# Substitutions in a nanobody designed against a Fic family protein

The target is a Fic family protein from Gammaproteobacteria. Its site is largely helical, with adjoining loops that include the N-terminus.

Target sequence: MFPPPNELQSYLLNLKKTFLPCTYIRRENTLEAITIVHVELILIHPFREGNGRLSRLLADVMAVQAGFQPLDYESWTQHLEQYIAAIHAELNLNYEPMKYWVNEALKAN

Starting nanobody: EVQLVESGGGLVQPGRSLTLSCAASGFTFKFYAMGWYRQAPGKQRELVAAIIADDTNYADSVKGRFTISRDNAKNSIYLQMNSLRPEDTALYYCAKGKRPLPRYFDPNAFDYWGQGTQVTVSS

Structures are predicted, and every binding outcome is computed from them rather than measured. Numbering is sequential along each chain. Each mutant is compared with the parent, the best design so far. Substituted residues belong to the binder, and their contact partners to the target.

## A53G, D55K and R103L

In CDR2, A53 rests against target N14 and D55 hydrogen-bonds to it. In CDR3, R103 contacts P3 and Y11 and forms salt bridges with E40 and E90. The mutant should bind far less tightly than the parent. It has no reliably predicted pose, leaving the cause unresolved.

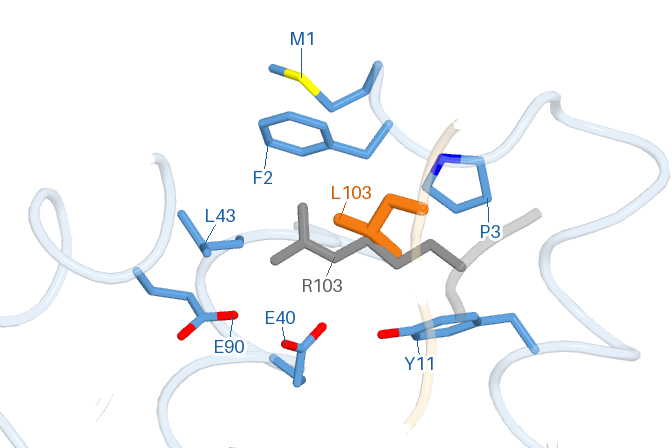
R103L near target Y11, E40 and E90, with the old side chain gray, the new orange and target residues blue. Throughout, dashed lines are the polar contacts of just the one model drawn; the discussion ignores those that don't recur across predictions.

## D55Q and F105H

D55 hydrogen-bonds to target N14, while F105 in CDR3 has no consistent partner. Given these substitutions, binding is expected to be essentially unaltered. Q55 grazes S10 and N14, and H105 grazes E7, so the original hydrogen bond may be dispensable.

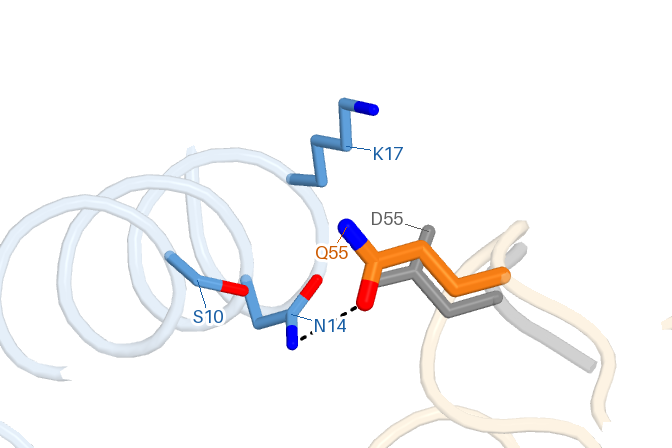
D55Q beside target S10, N14 and K17.

## K30S, L101I and R103P

K30 in CDR1 hydrogen-bonds to the target T18 backbone. In CDR3, L101 lies against Y11, N14 and L15, while R103 meets P3, Y11, E40 and E90. The predicted verdict is an improved binder, which becomes the parent. I101 adds T18, S30 only brushes it, and P103 keeps just P3. Better packing or a proline-stiffened loop may outweigh the lost salt bridges, but no substitution is isolated.

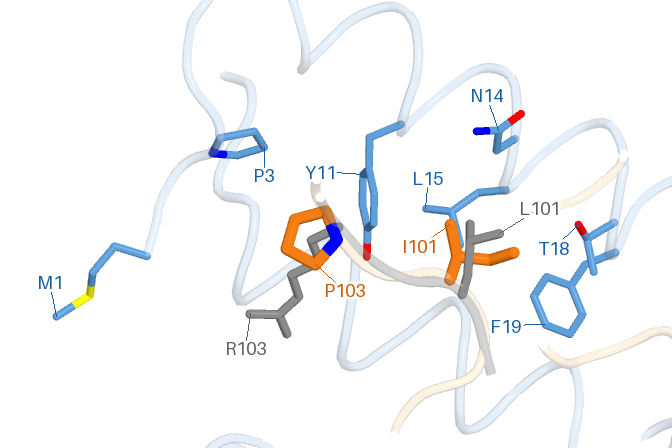
R103P and L101I near target P3, Y11, L15 and T18.

## D55E

In this parent, D55 hydrogen-bonds to target S10 and N14 and pairs with K17. With D55E in place, predicted binding stays level. The longer acid keeps the hydrogen bonds but loses the salt bridge, apparently at little cost. The parent is retained.

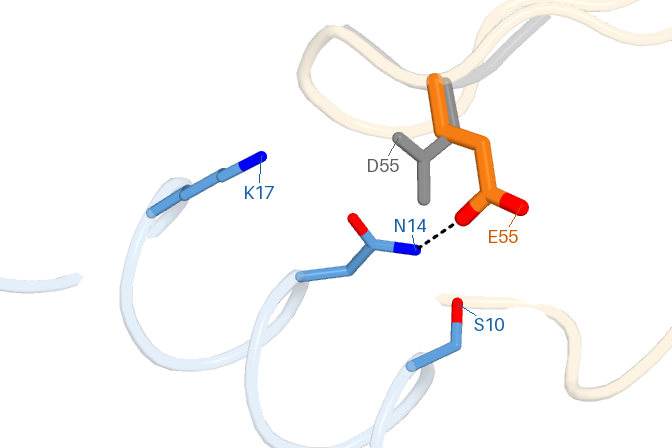
D55E beside target S10, N14 and K17.

## S30F

S30 makes only glancing contact with target T18. The S30F mutant should bind less tightly than the parent. F30 reaches Y24, so the contacts do not explain the decline; a bulky ring may suit this peripheral position poorly.

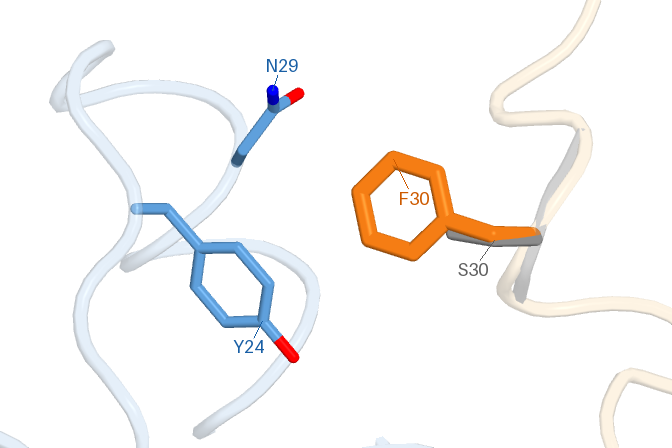
S30F near target Y24 and N29.

## I52S, I101L and P103W

I52 in CDR2 touches target N14, I101 spans Y11, N14, L15 and T18, and P103 meets P3. Binding is expected to be about the same, and the parent stays. S52 hydrogen-bonds to N14 and W103 covers M1, F2, P3 and Y11, but L101 loses L15 and T18. Gains and losses may cancel.

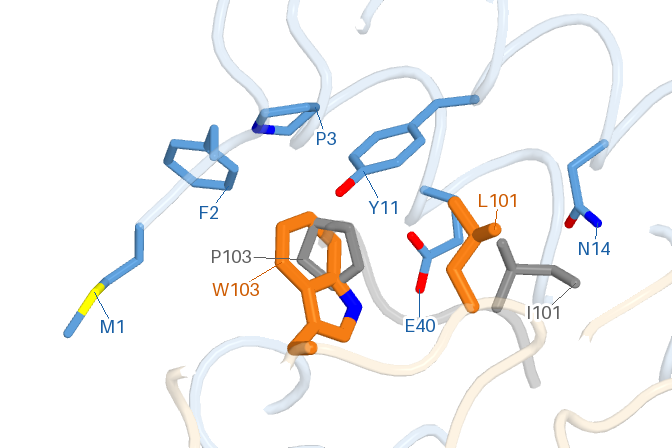
P103W and I101L near target M1, F2, P3 and Y11, with the parent superposed on the new pose.

## D55S, I101L and P103L

D55 engages target S10, N14 and K17, I101 lies along the same helix, and P103 touches P3. The prediction is an impaired binder. S55 keeps only its N14 bond, L101 loses T18, and L103 trades P3 for Y11. Sparser contact with the helix is a plausible cause.

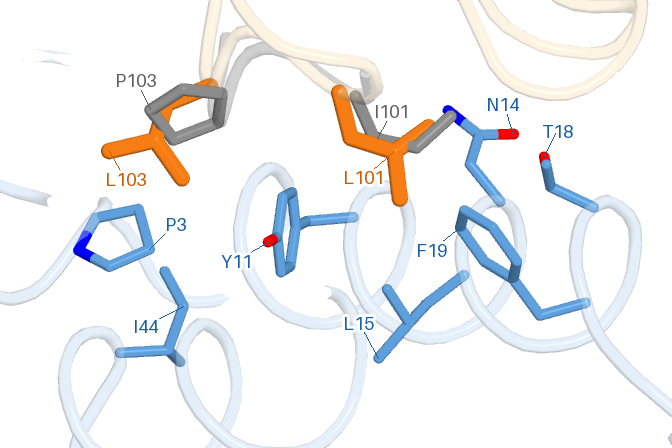
I101L and P103L near target P3, Y11 and T18.

## F31L, G97E and I101L

F31 in CDR1 nestles among target F19, Y24, E32 and A33. G97 in CDR3 has no regular partner, and I101 spans Y11 to T18. With these substitutions, predicted binding falls sharply, and no dependable pose emerges. Losing the ring or crowding the base of CDR3 with a charge could contribute.

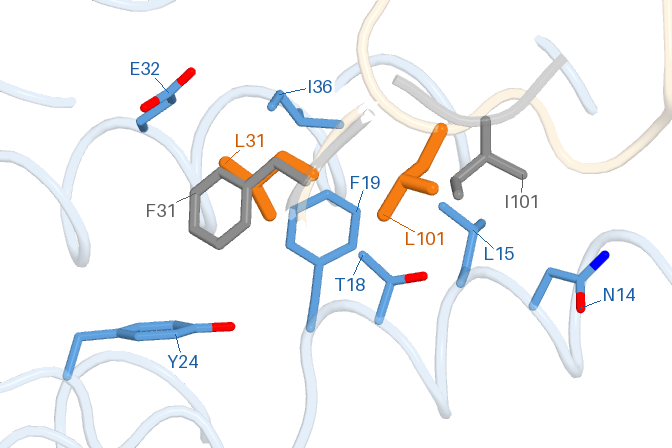
F31L and I101L near target L15, F19 and Y24, with the mutant superposed on the parent's pose.

## P100I

P100 in CDR3 sits against target F19, I36 and Y95. The P100I mutant should bind more weakly than the parent. I100 contacts T18 and F19 but leaves I36 and Y95, while binder I101 loses T18. Proline probably both fits this hydrophobic patch and positions its neighbor.

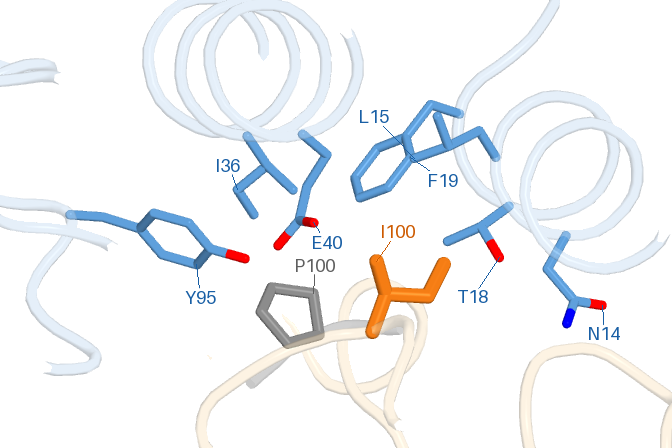
P100I among target T18, F19, I36 and Y95.

## A53G and I101L

A53 contacts target N14 and K17, and I101 lines the same helix. Given this pair, much diminished binding is expected. G53 only skims N14 and T18, L101 loses T18, and binder I52, D54 and D55 each give up an interaction with the helix. Removing the methyl group may loosen CDR2, although its effect is not isolated.

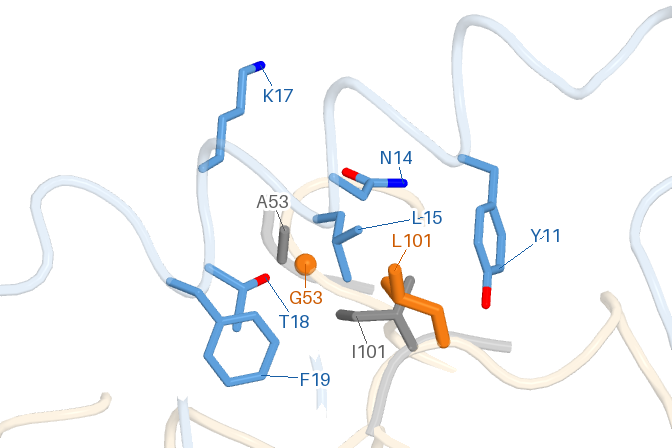
I101L and A53G near target N14, K17 and T18.

## A53L and R99K

A53 touches target N14 and K17, while R99 in CDR3 pairs with E90 and rests on L93. The computed verdict is a severely impaired binder. Both new residues keep those partners, and K99 adds E40, but binder I52 loses N14 and D54 loses K17. Leucine's bulk may displace its CDR2 neighbors, though R99K could share responsibility.

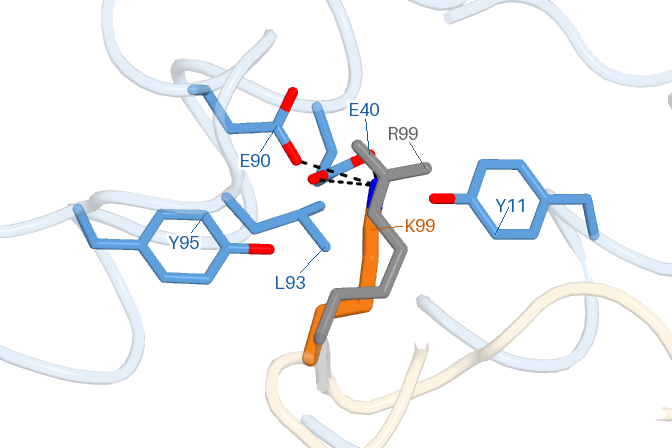
R99K near target E40, E90 and L93.

## I52L

I52 leans against target N14. With I52L in place, modelled binding falls. L52 still meets N14, but binder I101 loses T18, suggesting that altered branching shifts how the loops sit on the helix.

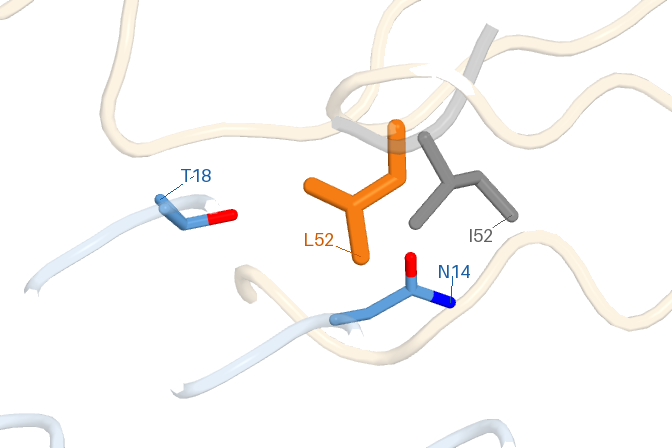
I52L beside target N14 and T18.

## F31L, Y32F and D55I

F31 occupies the target patch around F19 and Y24, binder Y32 grazes target E32, and D55 engages S10, N14 and K17. The mutant should bind far less tightly than the parent. Its pose is uncertain, as with the earlier F31L combination, which implicates that substitution without isolating it.

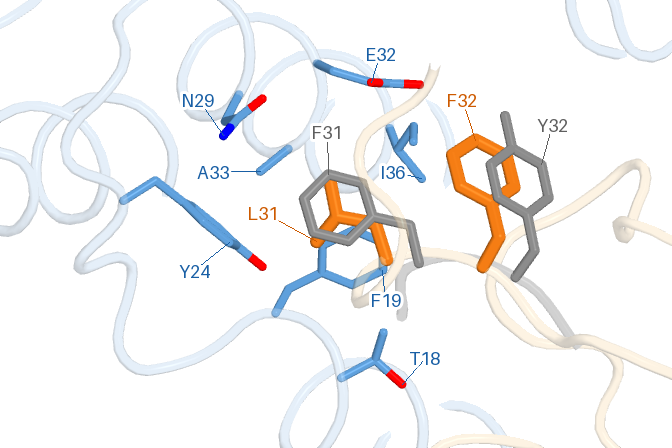
F31L and Y32F near target F19, Y24 and E32.

## A53G, D54E and I101L

A53 contacts target N14 and K17, D54 forms a salt bridge with K17, and I101 spans Y11 to T18. Expected binding is greatly diminished. E54 preserves the bridge, and L101 loses T18 but gains a backbone hydrogen bond to Y11. G53 and binder I52 lose their N14 packing, again suggesting a loosened CDR2.

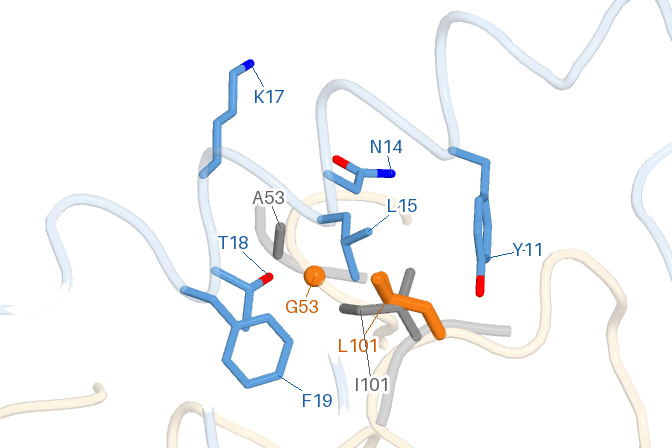
I101L and A53G near target Y11, N14 and K17.

## K98V

K98 in CDR3 rests on target L93. The prediction is an equivalent binder, and the parent is kept. V98 also contacts L93, so nonpolar contact probably matters more here than charge.

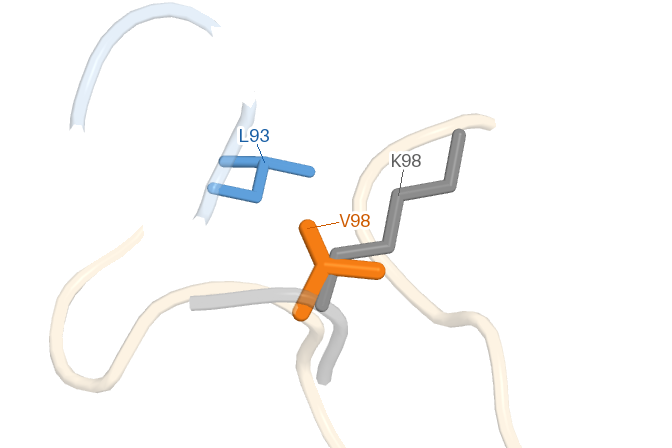
K98V beside target L93.

## F31M, D54N and P102N

F31 contacts target F19, Y24, E32 and A33, D54 pairs with K17, and P102 in CDR3 brushes Y11. With these substitutions, computed binding drops. M31 keeps the ring's partners, whereas N54 and N102 make no lasting contact. The lost salt bridge may matter, as may greater flexibility at positions 31 and 102.

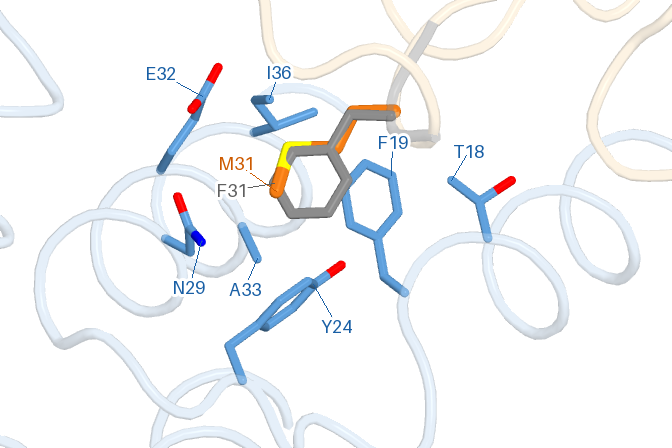
F31M among target F19, Y24, E32 and A33.

## D55E and G97A

D55 engages target S10, N14 and K17, while G97 lacks a stable contact. This mutant should bind more tightly than the parent, and it replaces it. E55 hydrogen-bonds to S10 and N14, and A97 gains no partner. Because D55E alone is neutral, the gain points to G97A, by itself or together with E55. Alanine may steady the base of CDR3.

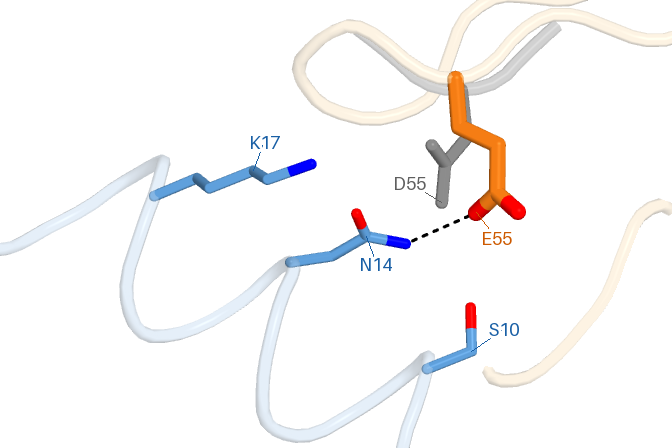
D55E near target S10, N14 and K17.

## P103Y

P103 touches only target P3. Given P103Y, improved binding is expected, and the substitution is carried forward. Y103 spreads across M1, F2, P3, Y11 and I44, while binder Y104 gains E7. The ring likely buries more nonpolar surface. Tryptophan reaches much of this patch too, but its accompanying substitutions may have masked a benefit.

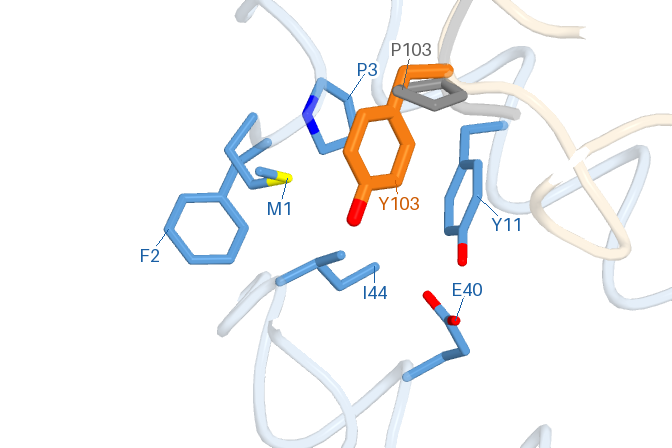
P103Y among target M1, F2, P3, Y11 and I44.

## F31Y and R99H

F31 now contacts target F19, Y24, N29, E32 and A33, while R99 bridges to E40 and E90 and rests on L93. The predicted verdict is a greatly impaired binder. Y31 hydrogen-bonds to the N29 backbone but loses Y24. H99 replaces the salt bridges with hydrogen bonds to E40, E90 and Y95. A poorly accommodated hydroxyl, the loss of positive charge, or both could be responsible.

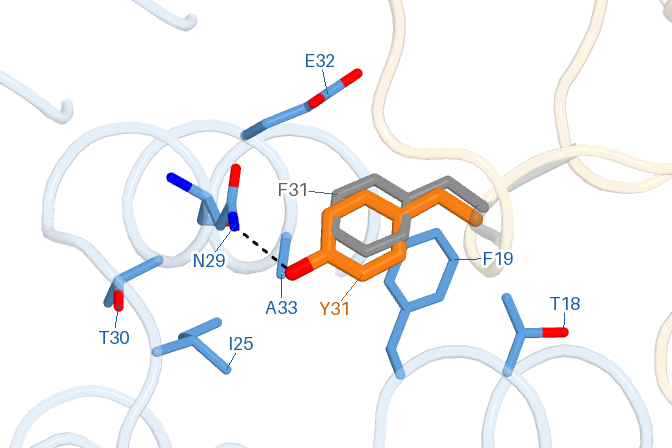
F31Y near target F19, N29, E32 and A33.

## The design with K30S, D55E, G97A, L101I and R103Y

The best design is the P103Y mutant, which has a confidently modelled interface and is predicted to bind far better than the starting nanobody.

Final sequence: EVQLVESGGGLVQPGRSLTLSCAASGFTFSFYAMGWYRQAPGKQRELVAAIIADETNYADSVKGRFTISRDNAKNSIYLQMNSLRPEDTALYYCAKAKRPIPYYFDPNAFDYWGQGTQVTVSS

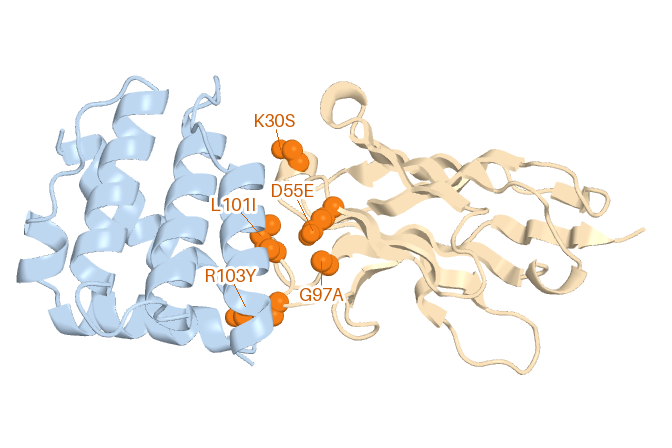
The final complex, with the target pale blue, the binder pale orange and side chains that differ from the start as orange spheres.

The predictions favor closely fitted hydrophobic side chains: binder F31 against target F19 and Y24, P100 against I36 and Y95, I101 along the helix from Y11 to T18, and Y103 between the N-terminus and I44. Single substitutions support P100 and Y103, whereas the evidence for F31 and I101 comes from combinations.

In CDR2, they favor I52 and a compact A53 against target N14. Complementary charges accompany this packing, with binder D54 facing K17 and R99 facing E40 and E90, although neither is tested alone. Alanine is preferred to glycine at binder position 97, and positions 55 and 98 tolerate some change.

The predictions disfavor phenylalanine at binder position 30, leucine at 52, isoleucine at 100, and every tested combination that replaces F31, A53, D54 or R99. Added contacts are most promising when they leave the existing fit intact.